Designing a minibinder against the sulfur reduction protein DsrE

Target, archaeal DsrE: MNQTDFYLLGEVMKNIAVIIRNSPFNTIKNSEGLRMSVGLTLKDDKVTVVFMDNGVWSATKLNPEVINAPDTEKQFSALKMLNCKIIADAQSLEERNISKTLDFITIKNREEISKLIAESDIVIPF

Starting binder, 91 residues: DFDDEEDFYELDEDEEDEVAELFLALIKNPEAVEVLGYFIKNGLHRLAKKLIRIQMPDASDEQIERLFRRLLREFRRSGAFKDDSDFFGDN

Co-folded model of the target and the binder:
Amino acid sequence: MNQTDFYLLGEVMKNIAVIIRNSPFNTIKNSEGLRMSVGLTLKDDKVTVVFMDNGVWSATKLNPEVINAPDTEKQFSALKMLNCKIIADAQSLEERNISKTLDFITIKNREEISKLIAESDIVIPF
Amino acid sequence: DFDDEEDFYELDEDEEDEVAELFLALIKNPEAVEVLGYFIKNGLHRLAKKLIRIQMPDASDEQIERLFRRLLREFRRSGAFKDDSDFFGDN
């Protein structure tokens, strides 16, 4: 099998959903998900970040020092400027009594998120 | 192989003005500068160039490269690279 053939076959644009369920207060997995999401934008793939469960705390205004994740604001800015959608699960927000989220984050219900996941070519959980 | 005649002429006035105008346009968006600094500090040079291209869709590849190299020099002069080795090392 020719390595050049692999490259040619792999150039199709993909829809990638990064699902972040871990809390930002346990920062290694949550911040790893954000970091991977930024890196995935290098190709022309469409990257969407979805916060669910305890991950939805990332959709709130948090002190970077408290969550031990100093690059979070820059990662959000990068995702916005690279035209990535950032979504928070409405049910997870309601379960946690979170009424105020960052203004660039889109709130979607579970049915909408399920459709997004089903339509994605690649789904990566964190 | 430094060539003093080329350096003596350096960039002509049109090239200098063009680079200066692109640089000024880039820094008018401080959020973009912050993200570019994050990319450069963490060795994400291809992402930095991709972001510059998005900010300046009409710029040539050479103009993007010049802007990137100027940003890299400015970060080096400011000492911003003192801690760049620990990117994704979770500091």
């Amino acid at each position: 099998m020719n390595q050049t053939d692999f490259y040619l076959l792999g150039e199709v644009m993909k829809n990638i959903a990064v699902i972040i369920r871990n809390s930002p207060f346990n920062t290694i997995k949550n911040s790893e998900g954000l970091r991977m999401s930024v890196g995935l934008t290098l190709k022309d793939d469409k990257v969407t970040v979805v916060f669910m469960d305890n991950g939805v705390w990332s959709a709130t205004k948090l002190n970077p020092e408290v969550i031990n994740a100093p690059d979070t604001e820059k990662q959000f800015s990068a995702l916005k400027m690279l035209n990535c959608k950032i979504i928070a699960d409405a049910q997870s927000l309601e379960e946690r009594n979170i009424s105020k989220t960052l203004d660039f984050i889109t709130i979607k219900n579970r049915e909408e998120i399920s459709k997004l996941i089903a339509e994605s070519d690649i789904v990566i959980p964190f | 192989d430094f060539d003093d005649e080329e350096d003596f002429y350096e960039l002509d006035e049109d090239e200098e003005d063009e680079v200066a105008e692109l640089f000024l346009a880039l820094i008018k968006n401080p959020e973009a500068v912050e993200v570019l600094g994050y990319f450069i500090k963490n060795g994400l040079h291809r992402l930095a160039k991709k972001l510059i291209r998005i900010q300046m869709p009409d710029a040539s590849d050479e103009q993007i490269e010049r802007l990137f190299r100027r940003l890299l020099r400015e970060f080096r002069r400011s000492g911003a690279f003192k801690d760049d080795s620990d990117f994704f090392g979770d500091n």

The site was a largely helical surface of the target, where hydrophobic V38, L42, A78, M81 and L82 lay among polar D44, D71, K74, Q75, S77 and K80. The starting binder met it with helices 2 and 3. All structures and binding effects here are computed estimates that only experiments could confirm. Each trial edited the best binder so far, called the baseline, and was compared with it.

Trial 1. Swapping in I54T was predicted to leave an about equally good binder. In helix 3, isoleucine had rested against target L82, whereas the smaller, more polar threonine only grazed M81, L82 and N83. Binder K50 also lost a hydrogen bond to the target's L42 backbone. Position 54 apparently did not need a large hydrophobic side chain. The baseline stayed.

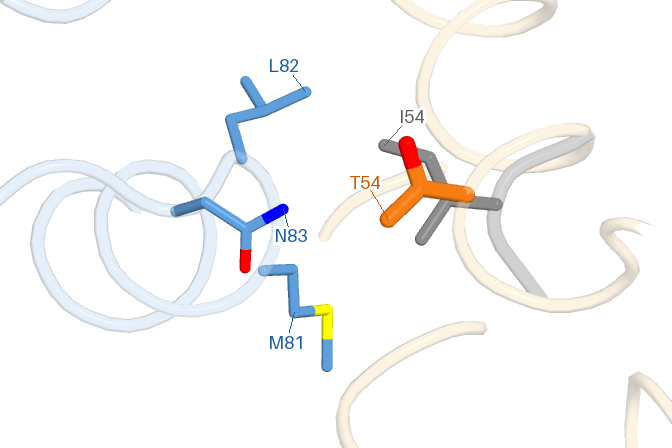
I54T beside target M81, L82 and N83, with the old side chain gray, the new one orange and target residues blue. Throughout, dashed lines are the polar contacts of just the one model drawn; only those that persist from model to model count as bonds in the text.

Trial 2. The model suggested that G89P left affinity about where it was. Proline restricts the backbone far more than glycine, but neither made lasting contact with the target from this position in helix 5. The edit was not kept.

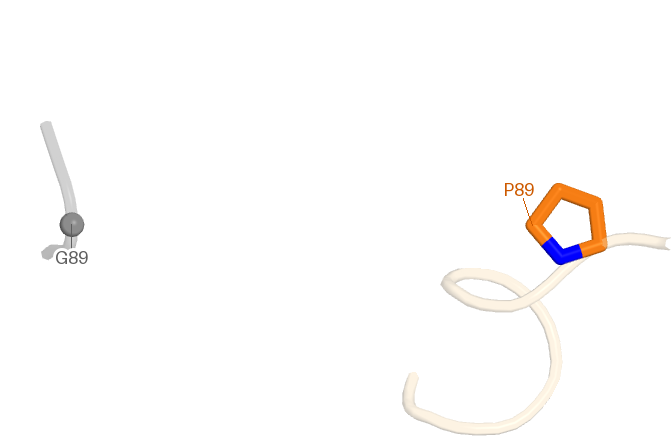
G89P, with the old binder overlaid on the new pose and no target residue near enough to draw.

Trial 3. In the mutant with E31V, R46Y and K50W, predicted binding was greatly diminished, and the binder could not be placed reliably. Binder E31 had formed a salt bridge with target K80 and a hydrogen bond to S77, while R46 lay against target L42. Binder K50 had paired with target D44 and bonded to the backbone of T41, L42 and K43. Losing both salt bridges was a plausible cause, and the edits were dropped.

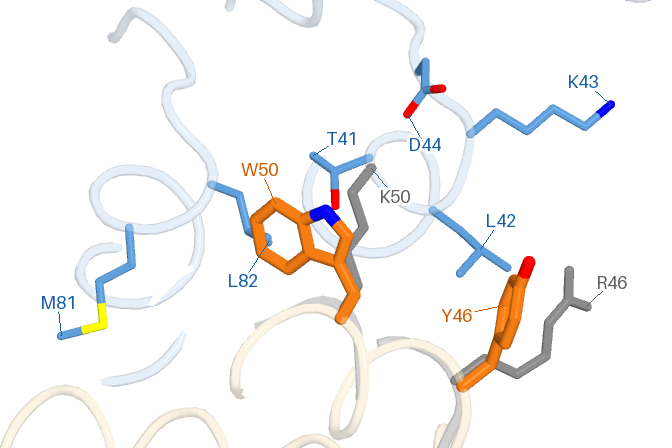
K50W and R46Y overlaid on the baseline pose, near target T41, L42 and D44.

Trial 4. N29R, E31Y, V35T and Y38W left a much weaker binder in the prediction, with no dependable pose. Loop residue N29 had merely brushed target M81, but V35 had nestled against S77, A78 and M81. Tyrosine at 31 could not pair charges with target K80, and tryptophan lacked the hydroxyl of Y38, which had hydrogen-bonded to target Q75. No single edit could be blamed, and none was kept.

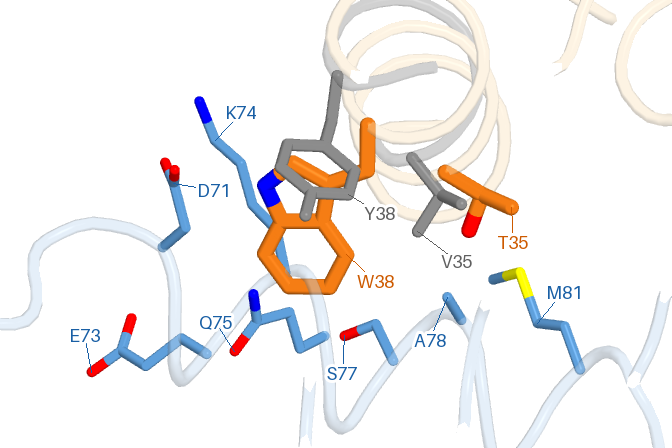
Y38W and V35T overlaid on the baseline pose, near target K74, Q75, S77 and A78.

Trial 5. The sequence containing A32F, L51I and I54T was predicted to bind more tightly and became the baseline. Phenylalanine offered target M81 a larger surface than alanine had. Binder I51 reached target A78 and L82 as well as M81, and T54 still met L82. Binder Q55 gained a hydrogen bond to the target's M81 backbone and K50 gained contact with L82, though K50 lost its bond to the L42 backbone and V35 lost touch with S77. Since I54T alone had been neutral, fuller hydrophobic coverage from the other two edits probably helped.

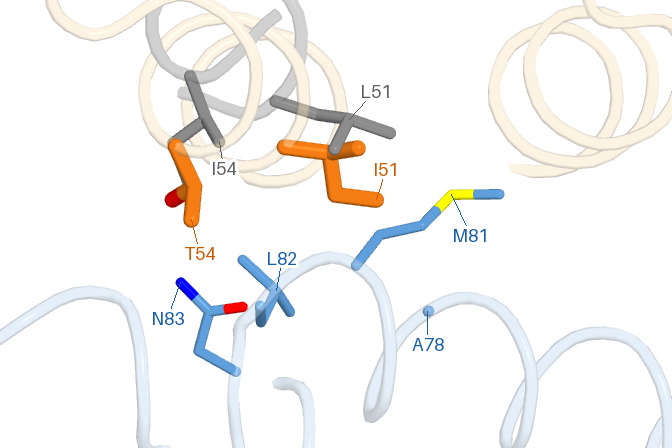
L51I and I54T beside target A78, M81, L82 and N83.

Trial 6. With F39Y, the baseline was outperformed in the prediction, and the edit was carried forward. The ring in helix 2 still lay against target V38 and A78, while its new hydroxyl hydrogen-bonded to target Q75. Binder V35 also regained contact with target S77. Tyrosine seemed to suit this border between hydrophobic and polar surface.

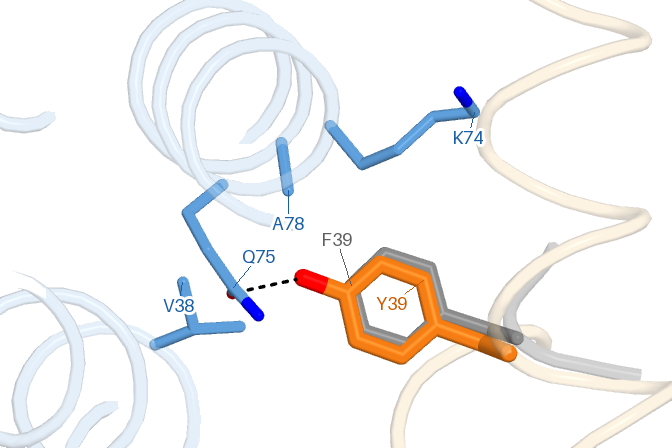
F39Y beside target V38, K74, Q75 and A78.

Trial 7. Swapping in V35Y, I51V, T54I and Q55Y was predicted to leave a far weaker binder, and its placement became uncertain. Tyrosine may have been too large for the space V35 occupied against target S77, A78 and M81. Valine shortened the side chain at 51, and Y55 replaced the amide bonded to the target's M81 backbone. Isoleucine at 54 had been tolerated earlier. The baseline stayed.

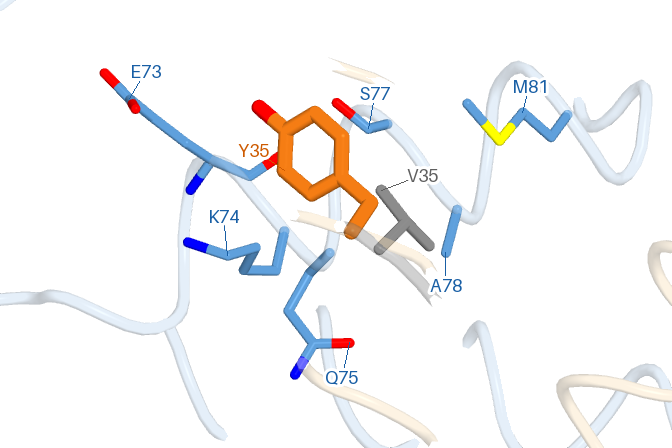
V35Y overlaid on the baseline pose, near target S77, A78 and M81.

Trial 8. The model suggested that Y38Q, L47I, K50E and I51T left affinity far lower, without a trustworthy pose. Binder L47 had touched target V38, G39 and L42, and isoleucine was a conservative replacement. The other edits removed the ring lying along target D71 and K74, put a negative charge near D44, and made the contact with A78, M81 and L82 more polar. Any of those could have hurt, and the set was discarded.

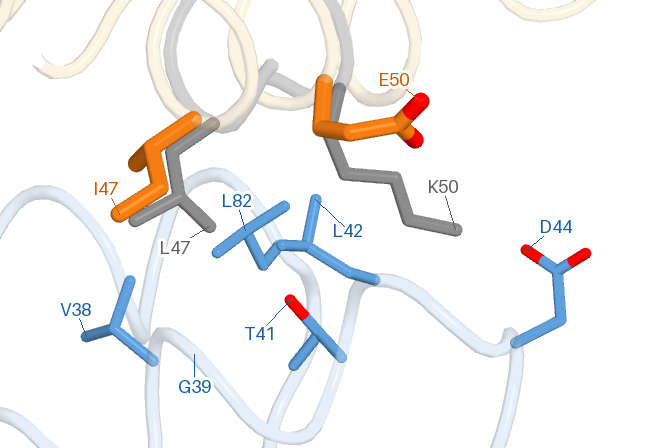
K50E and L47I overlaid on the baseline pose, near target V38, L42 and D44.

Trial 9. In the mutant with E31Q, R46W, L47F and K50L, computed binding was sharply diminished, and no convincing complex emerged. Neutral residues at 31 and 50 could not form the salt bridges to target K80 and D44. The new rings at 46 and 47 may also have crowded target L42. None of the edits was kept.

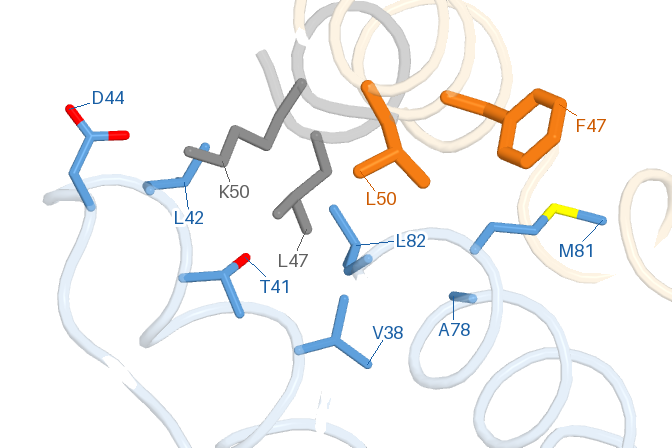
K50L and L47F overlaid on the baseline pose, near target V38, L42 and D44.

Trial 10. V35T, L47I, R53K and D58G left a stronger binder in the prediction and formed the new baseline. Threonine, similar in shape to valine, kept the contacts with target S77, A78 and M81. Binder I47 held target V38 and L42 but lost G39, and K50 lost its bond to the T41 backbone. Positions 53 and 58 stayed clear of the target. The contacts did not explain the gain, but V35T and L47I now looked unlikely to have caused the losses in trials 4 and 8 by themselves.

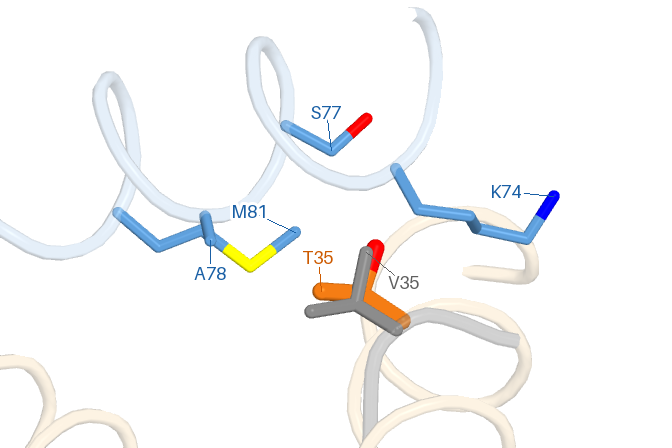
V35T beside target K74, S77, A78 and M81.

Trial 11. The sequence containing F32W, Y38D, K50H and T54K was predicted to bind far more loosely, in no reliable orientation. Binder Y38 had hydrogen-bonded to target D71 and Q75, and aspartate risked repelling D71. Histidine, shorter than lysine and mostly neutral, was a poor prospect for pairing with target D44. The other edits added bulk beside target M81 and charge beside L82. The baseline stayed.

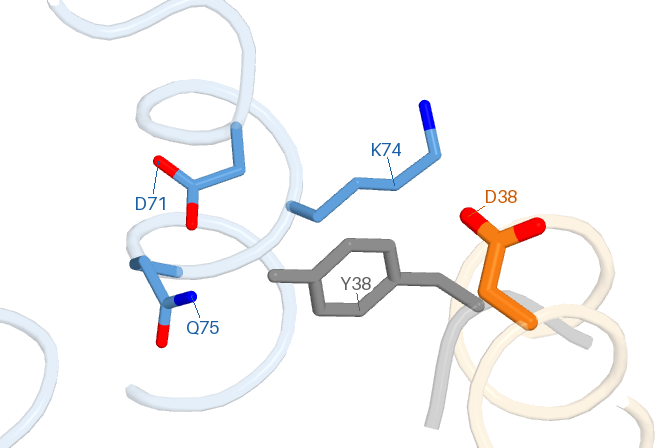
Y38D overlaid on the baseline pose, near target D71, K74 and Q75.

Trial 12. With K50R, the baseline was roughly matched in predicted binding. Arginine preserved the salt bridge to target D44 and the contacts with L42 and L82, and added a hydrogen bond to the T41 backbone. Either long, positive side chain apparently served, and lysine remained.

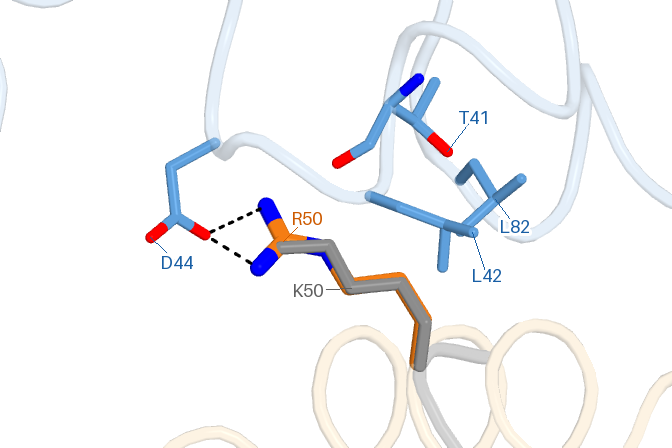
K50R beside target T41, L42, D44 and L82.

Trial 13. Swapping in T35A, K50E and I51V was predicted to leave a much weaker binder that lacked a credible pose. Glutamate again set a like charge near target D44, while alanine and valine offered less surface to target A78 and M81. Repulsion and looser packing may both have contributed. The edits were dropped.

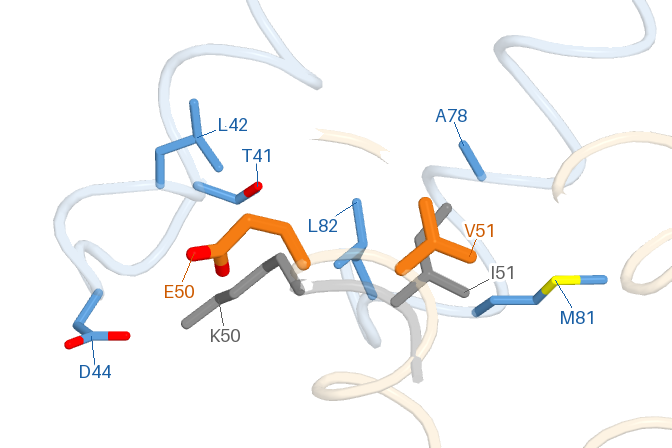
K50E and I51V overlaid on the baseline pose, near target D44, A78, M81 and L82.

Trial 14. The model suggested that D1S, D3E and K50R left affinity essentially unchanged. The N-terminal positions had no stable target contact before or after, and R50 engaged target D44 and the T41 backbone as in trial 12. The baseline stayed.

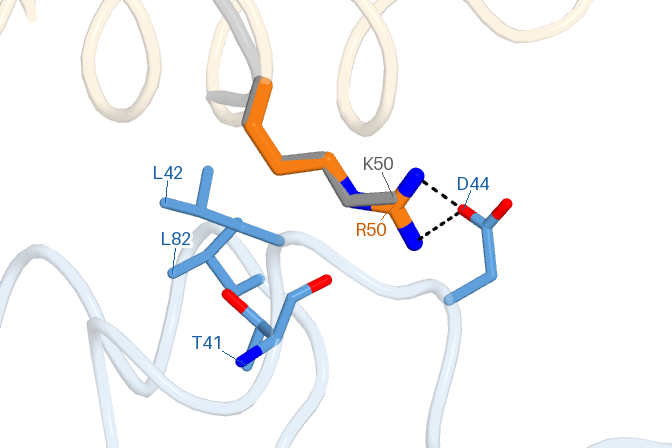
K50R near target T41, L42, D44 and L82.

Trial 15. In the mutant with E31F, E34L, T35F and Q55N, predicted binding was greatly diminished, and the pose was unreliable. Binder E34 had only skimmed target K74, and N55 retained an amide. Likelier causes were the lost salt bridge from E31 to target K80 and the bulky ring at 35, facing target S77 and A78. Nothing was carried forward.

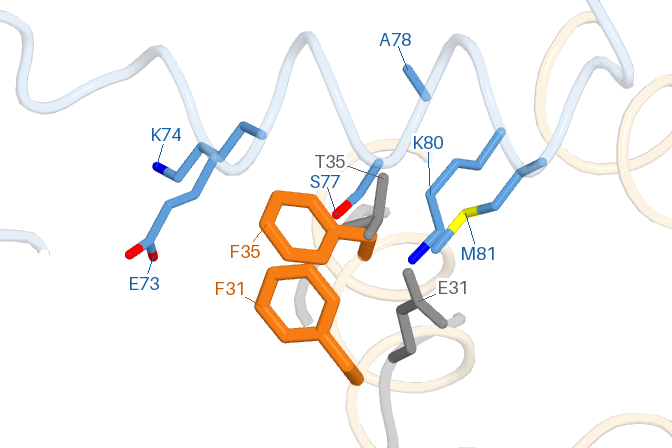
T35F and E31F near target S77, A78, K80 and M81.

Trial 16. G89P, tried on the newer baseline, left an about equally good binder in the prediction. Position 89 again made no sustained contact with the target, and glycine remained.

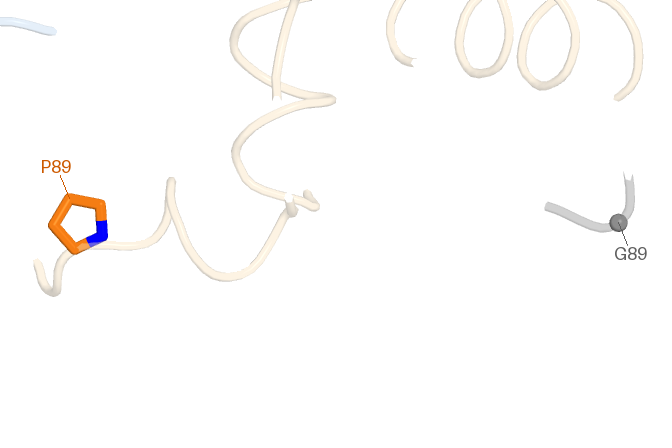
G89P, with the old binder superposed on the new pose and no target residue within drawing range.

Trial 17. The sequence containing V19A, L24D, P30K and Q55N was predicted to bind more tightly and became the baseline. The shorter N55 kept the hydrogen bond to the target's M81 backbone. Positions 19 and 24 in helix 1 and 30 in helix 2 had no steady contact with the target, so the contacts left the gain unexplained.

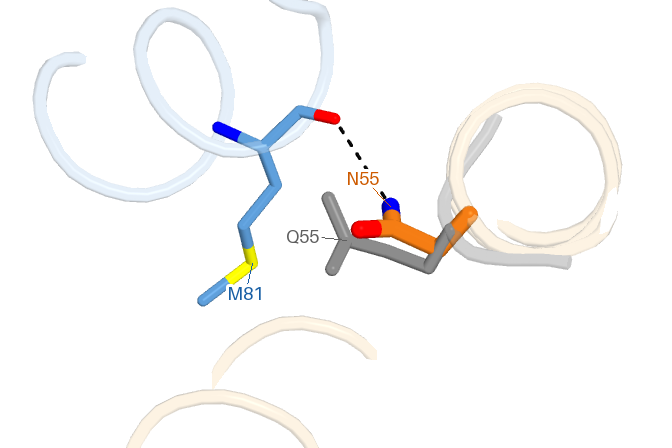
Q55N beside target M81.

Trial 18. With K50R, the baseline was again about matched in predicted binding. Lysine had by now recovered its bond to the target's T41 backbone. Arginine made that bond too, along with the D44 salt bridge and the contacts with L42 and L82. The edit was not kept.

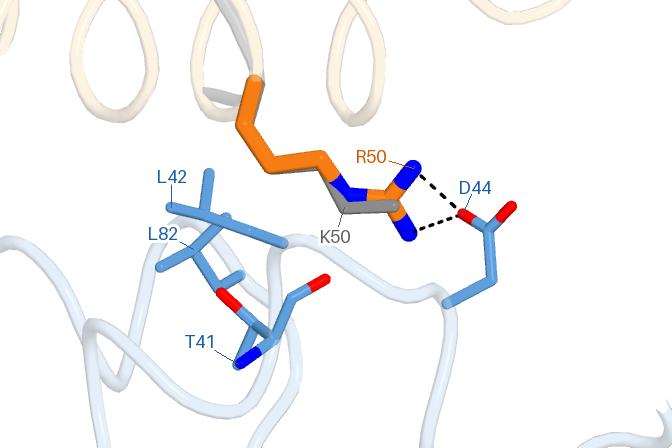
K50R alongside target T41, L42, D44 and L82.

The best design came from trial 17 and accumulated the edits of trials 5, 6, 10 and 17. It was predicted to bind far better than the start, with a confidently modelled interface.

Final binder: DFDDEEDFYELDEDEEDEAAELFDALIKNKEFVETLGYYIKNGLHRIAKKIIKTNMPGASDEQIERLFRRLLREFRRSGAFKDDSDFFGDN

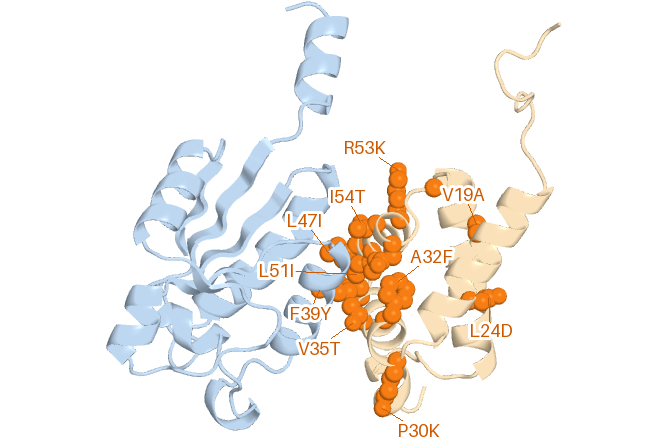
The whole final complex, with the target pale blue, the binder pale orange and side chains changed from the start as orange spheres.

The predictions favored covering the target's hydrophobic patch, with binder F32 on M81, I51 across A78, M81 and L82, and leucine or isoleucine at 47 against V38 and L42. Compact valine or threonine suited position 35, and threonine sufficed at 54. Around the patch, they favored binder Y38 bonding to target D71 and Q75, Y39 also bonding to Q75, and an amide at 55 for the target's M81 backbone. Binder E31 paired with target K80, and lysine or arginine at 50 with D44. The variants predicted to bind worst had removed those charges, replaced Y38, put a ring at 35 or shrunk 51. Such changes looked best avoided, although each had been tested only alongside other edits.